Student: The target is 5-carboxymethyl-2-hydroxymuconate isomerase from Streptomycetaceae.

Target sequence: MPHIVVEYSDTLTDAFDRRAFGLALHPVVAKTVDTQVAGCKTRFRRVEDAVLADGAPHHAMIHIEVAILSGRDAETKRELSGAVLEVARAHLAPVPGLTVQTTVNVTDLDRAWYAKDEQVFPA

Starting nanobody, numbered sequentially along the chain: DVQLVESGGGLVQPGGSLRLSCAASGFTSPIFAEGWFRQAPGKEREFIGSIIVKRGTTFYAVSEKGRFTISRDNSKNTLYLQMNSLRPEDTAVYYCAAVERLGRNGYTEYWGQGTLVTVSS

Folding the sequences together gives this model.
Amino acid sequence: MPHIVVEYSDTLTDAFDRRAFGLALHPVVAKTVDTQVAGCKTRFRRVEDAVLADGAPHHAMIHIEVAILSGRDAETKRELSGAVLEVARAHLAPVPGLTVQTTVNVTDLDRAWYAKDEQVFPA
Amino acid sequence: DVQLVESGGGLVQPGGSLRLSCAASGFTSPIFAEGWFRQAPGKEREFIGSIIVKRGTTFYAVSEKGRFTISRDNSKNTLYLQMNSLRPEDTAVYYCAAVERLGRNGYTEYWGQGTLVTVSS
């Protein structure tokens, strides 16, 4: 059930290891919110144009939206946002002079309305 | 041994141009990114610009936009800074920095010794 959307500046294409990030992220998210890696879904959206801070070209961003089923308390959500931030930090290579703002937001999926299905089609 | 050696500094008149070089040697792993910085007497080190070596993508501080150009000759492992329309306030020691990629998540930063640029009549 965790849905994770990552928006990142296109200037970070070489500095941000997205596949390694997603694979490292899923066990961390699953442990933090007591769920399974099998349900984690991370997708990446490259941002071609952004105006950040004073507009200087050395500014870049990574923004991560994490949606989990409702019912977790505030402490769990705070732990989740911090843990996701740390994983993102660990997968960002330093570029001299580049300023990267990384942000994480945690939202609830309404448990009453969330639906899922899995279909395995025969070969 | 890893070395970054800046050259091309000197005395130049206002409105003039200089090209700085930073020759890299002794690296056993790929250089991921490089950058130029400067430090005037009594001031903090100031970012000028940087480059991602693989793709050639460059980033510049706002204050230097349009006057300074970063380029790299990958065959010579040499970083360049072309400085045009120089002003007295550009007087500083200019440093290059490089980030070496040691593995998946391992990086080490290196700095050169600097080259002095003086812009004066």

Tutor: All the structures and binding outcomes here come from computation rather than measurement.

Student: What does G35Y do in the binder's CDR1?

Tutor: It is expected to make a weaker binder, so the start remains the running best. Gly35 only grazes the target's Pro96, and with tyrosine the nanobody cannot be placed reliably. Glycine has no side chain, so there may be too little room for a ring.

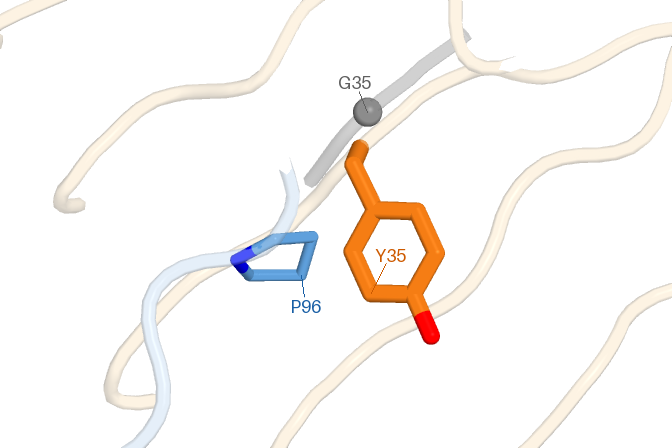
G35Y beside target Pro96, with the old side chain in gray, the new one in orange and target residues in blue. These views use one predicted model apiece and draw its polar contacts as dashes; the description keeps to bonds found in a majority of the models.

Student: How about F32R in CDR1 with F59Y in CDR2?

Tutor: This design is also expected to be a weaker binder, and neither swap is kept. The binder's Phe32 lies against target Asp14, Ala15, Ala93 and Val95, while its Phe59 meets target Thr11, Val95 and Leu98. Added charge or polarity may suit these largely nonpolar patches poorly, but the variant has no dependable structure, and the swaps cannot be judged separately.

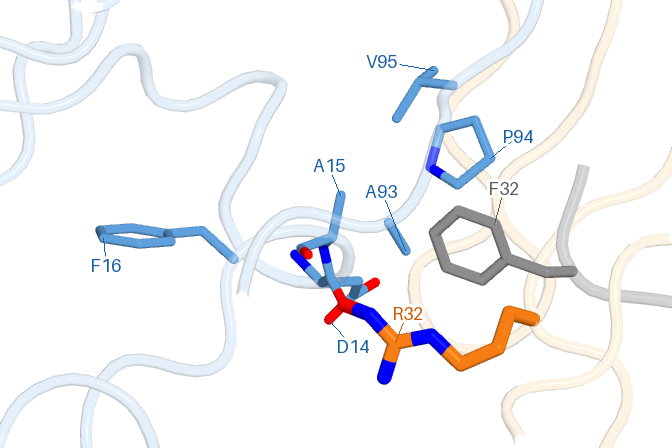
F32R with target Asp14, Ala15, Phe16 and Ala93 to Val95.

Student: And F32A alone?

Tutor: Again we expect a weaker binder than the start. Its placement is uncertain, but alanine's methyl group probably cannot span the target's Asp14 helix and Ala93 loop as the ring does. Being nonpolar seems insufficient here without some bulk.

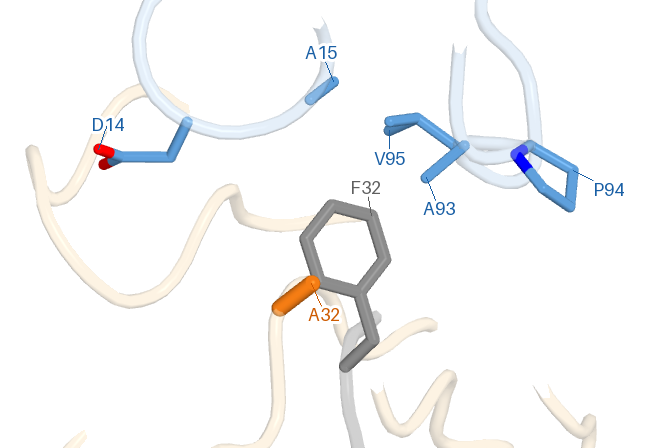
F32A with target Asp14, Ala15 and Ala93 to Val95.

Student: What happens with R55N in CDR2?

Tutor: It is expected to be a stronger binder and becomes the running best. Arginine's salt bridge to target Asp14 gives way to a hydrogen bond from asparagine, which still rests against that residue. The binder's Thr57 gains contact with target Thr11, while its Ile52 leaves Asp14. The benefit may come from how the loop settles around its Asp14 partner.

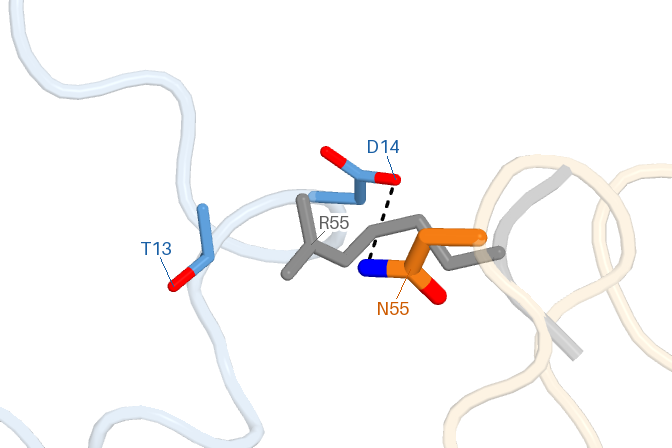
R55N beside target Thr13 and Asp14.

Student: What about T58K in CDR2 plus N105H in CDR3?

Tutor: Together they are expected to give a stronger binder, and both carry forward. Position 58 has no lasting contact with the target before or after. Asn105 only brushes target Ala90, whereas the larger histidine ring sits against target His91. The binder's Arg104 also gains a salt bridge to target Asp17 and contact with target Ala20. That points toward CDR3, though neither swap is tested alone.

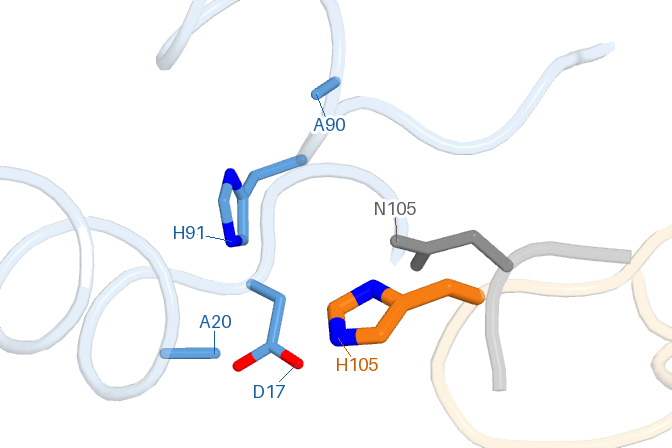
N105H among target Asp17, Ala20, Ala90 and His91.

Student: And G106V, next door in CDR3?

Tutor: The design is expected to be a stronger binder, so Val106 joins the running best. Neither glycine nor valine steadily touches the target. However, the binder's His105 gains a hydrogen bond to target Asp17, while its Lys54 and Arg104 lose contact with target Asp14 and Ala20, respectively. Valine restricts the backbone more than glycine and may steady the loop in a useful shape.

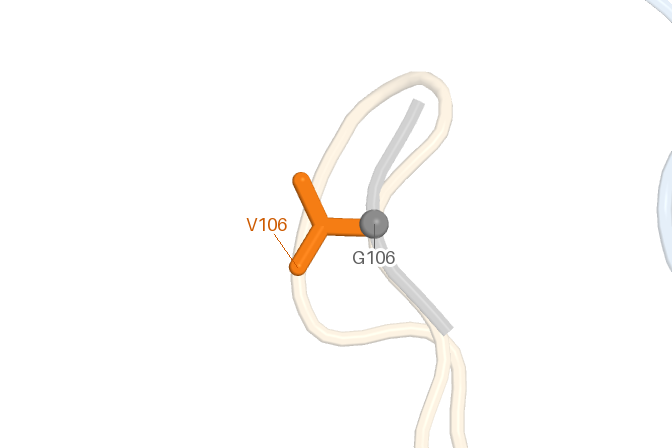
G106V, with no target residue near enough to be drawn.

Student: How does S50E in CDR2 fare with Y107V in CDR3?

Tutor: A far weaker binder is expected, and both are dropped. The binder's Ser50 nestles against target Pro96 and hydrogen-bonds to its backbone, while Tyr107 covers target Ala93 and Pro94. No trustworthy complex emerges for the variant. Glutamate may force a charge into a tight site, and valine may lack the ring's reach; either could be responsible.

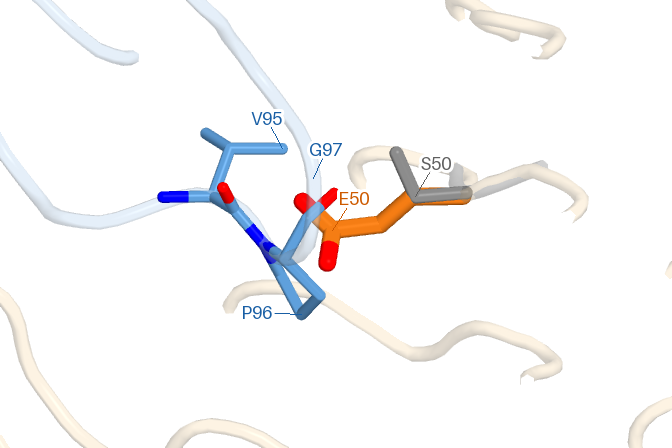
S50E laid onto the earlier design's pose, with target Val95, Pro96 and Gly97.

Student: What does G56N do in CDR2?

Tutor: It is expected to bind about as well as the running best, which keeps Gly56. Neither residue holds a contact with the target, so this position probably has room to spare. The binder's His105 picks up some packing against target Asp17, without evident benefit.

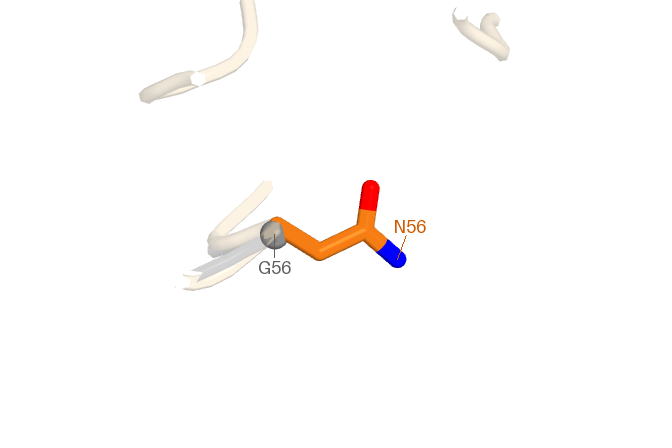
G56N, with no target residue within drawing range.

Student: And its neighbour, T57S?

Tutor: That is expected to be a weaker binder, so Thr57 stays. Threonine leans on target Thr11, and serine does not maintain the contact. Both carry a hydroxyl, which suggests that threonine's extra methyl group supplies the useful packing.

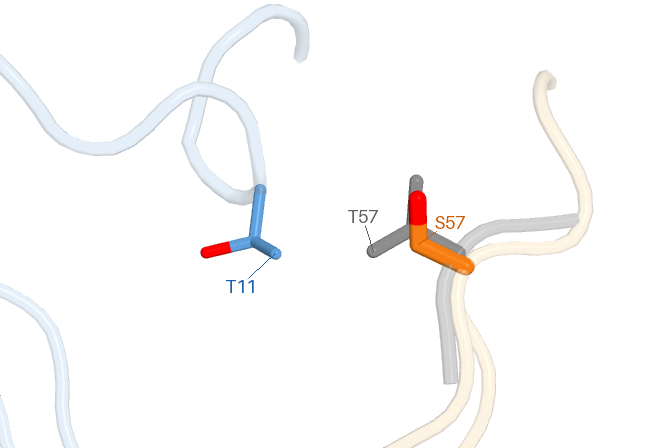
T57S beside target Thr11.

Student: What about G35W in CDR1?

Tutor: We expect a far weaker binder than the running best. Glycine sits just within reach of target Pro96, while the tryptophan variant has no reliable binding arrangement. As with tyrosine, crowding is a plausible cause, either at the interface or within the nanobody. Gly35 stays.

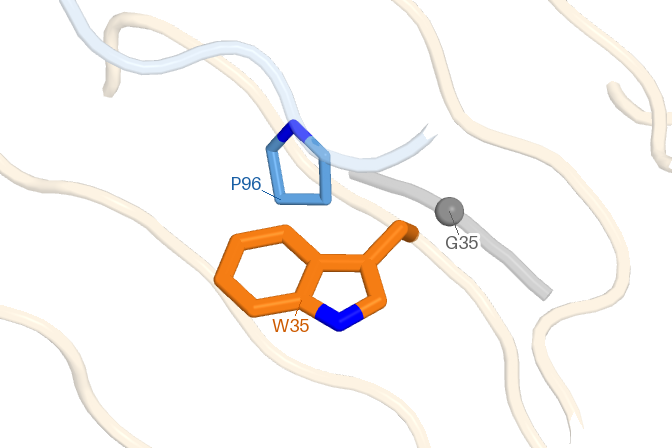
G35W beside target Pro96.

Student: What if N55R puts arginine back?

Tutor: This is expected to be a stronger binder, and it becomes the running best. A salt bridge to target Asp14 replaces asparagine's hydrogen bond. The binder's Lys54 also regains contact with Asp14, and its His105 settles against target Asp17.

Since the opposite swap is favored in the starting design, neither residue is simply superior. Both offer Asp14 a polar partner, and the preference seems to depend on the intervening swaps at binder positions 58, 105 and 106. The contacts do not fully explain the reversal.

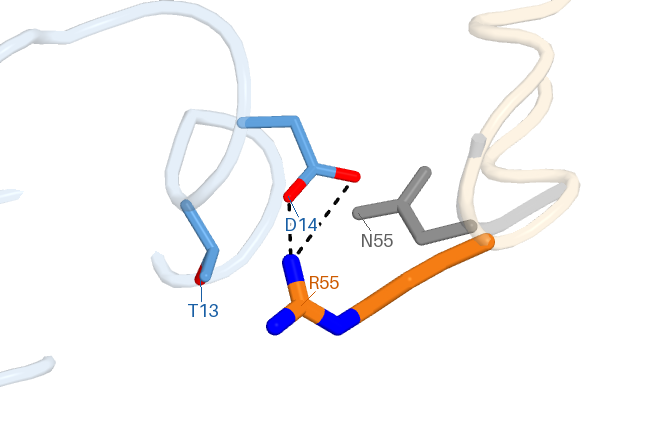
N55R beside target Thr13 and Asp14.

Student: How do S50L and R55T do together in CDR2?

Tutor: They are expected to yield a much weaker binder, and neither is retained. The variant cannot be positioned with confidence. Leucine is bulkier than serine and lacks a hydroxyl to bond with the backbone of target Pro96, while threonine cannot form arginine's salt bridge to target Asp14. Either loss, or both, could matter.

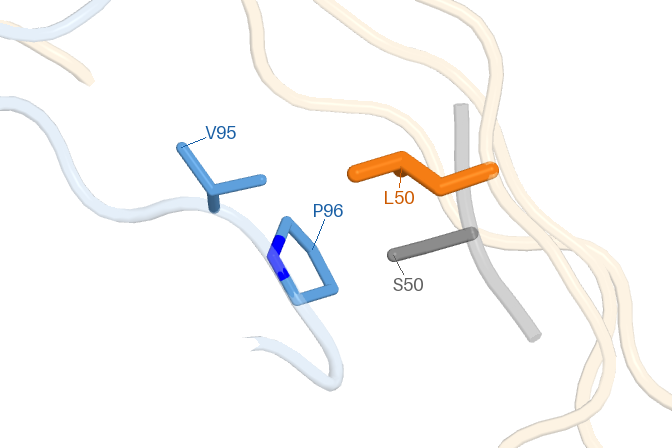
S50L with target Val95 and Pro96.

Student: What does K54E do in the same loop?

Tutor: It is expected to be a far weaker binder, so Lys54 stays. Lysine lies against target Asp14, and glutamate instead puts a negative charge close to that acid. The binder's His105 also loses its packing with target Asp17. Repulsion is the likely cause, and with only one swap the effect can be traced to this position.

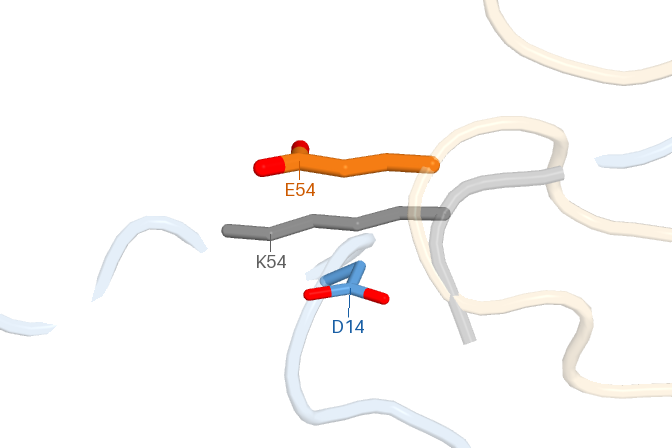
K54E beside target Asp14.

Student: And A33M in CDR1 with R104E in CDR3?

Tutor: Here too a much weaker binder is expected, leaving the running best unchanged. The binder's Ala33 fits against target Val95, and its Arg104 pairs with target Asp17. Methionine may overfill the first site, and glutamate may be repelled at the second. With two swaps and no credible complex, both remain inferences.

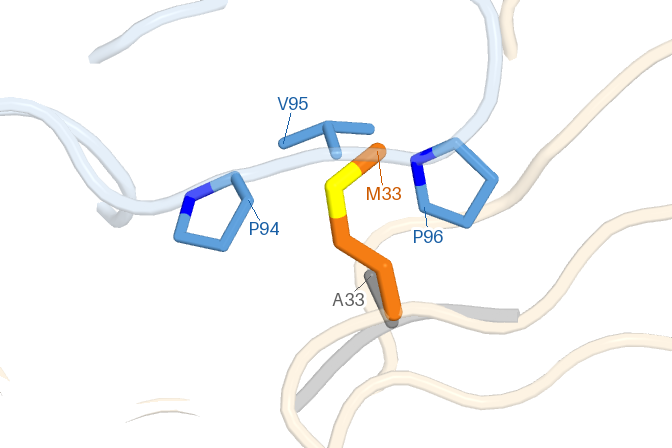
A33M laid onto the earlier design's pose, with target Pro94, Val95 and Pro96.

Student: What about F59K in CDR2?

Tutor: The design is expected to be a far weaker binder and is set aside. In the running best, Phe59 sits among target Thr11, His58, Val95 and Leu98. The lysine variant's placement is unresolved, but a flexible, charged chain is probably a poor substitute for a broad nonpolar ring against valine and leucine.

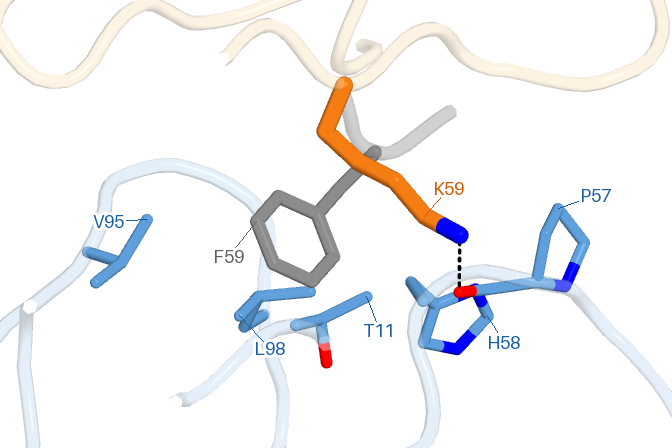
F59K among target Thr11, Pro57, His58, Val95 and Leu98.

Student: How does A33G in CDR1 fare with R55Y in CDR2?

Tutor: The pair is expected to make a far weaker binder, so neither is kept. Glycine gives up alanine's contact with target Val95 and only skims target Pro96. Tyrosine still touches target Asp14 but forms no salt bridge. The binder's Phe32 and Lys54 lose Asp14, and its Phe47 loses Pro96. New contact with Asp14 from binder Ile52, and a hydrogen bond to it from binder Thr57, apparently do not compensate. Each swap's share is unknown.

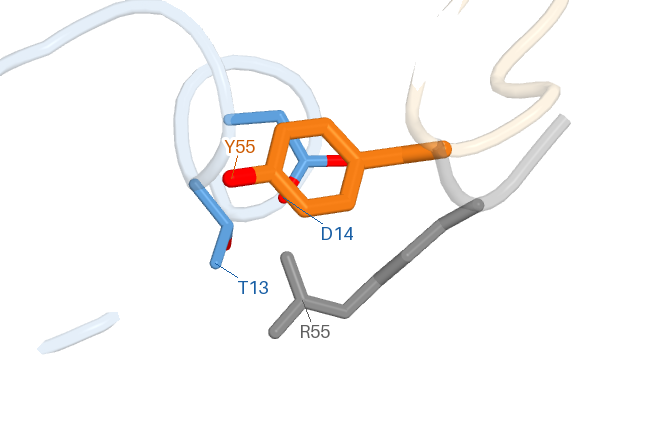
R55Y beside target Thr13 and Asp14.

Student: Which design comes out best overall?

Tutor: The one carrying T58K, N105H and G106V, with Arg55 restored. It is expected to be a far stronger binder than the start, and its interface is predicted with confidence.

Its sequence is: DVQLVESGGGLVQPGGSLRLSCAASGFTSPIFAEGWFRQAPGKEREFIGSIIVKRGTKFYAVSEKGRFTISRDNSKNTLYLQMNSLRPEDTAVYYCAAVERLGRHVYTEYWGQGTLVTVSS

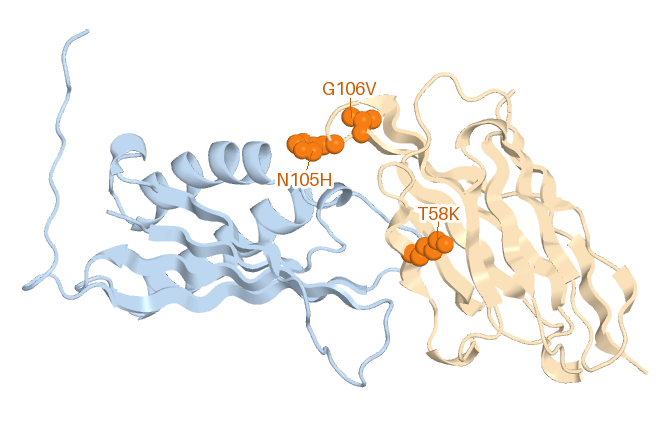
The whole final complex, with the target in pale blue, the binder in pale orange and the side chains that differ from the start as orange spheres.

Student: So what does this target want from a binder?

Tutor: The predictions favor a close, mostly nonpolar fit around the target's loop from Ala93 to Leu98. The binder supplies rings at Phe32, Phe59 and Tyr107 and at framework Phe37 and Phe47, with aliphatic packing from Ile52 and Val99. They favor small binder residues beside that loop: Ala33, Gly35 and Ser50, which bonds to the target's backbone.

For the target's acids, they favor positive or hydrogen-bonding partners. Binder Lys54 and Arg55 meet Asp14, with Asn55 an alternative that depends on context, while binder Arg104 and His105 meet Asp17. They also favor binder Thr57 against target Thr11, and valine at 106, perhaps for loop shape.

They argue against large rings at binder position 35, shrinking Phe32 or Thr57, lysine at 59 and an acid at 54. Larger residues at 33 or 50 and an acid at 104 also look risky, though that evidence comes only from paired swaps.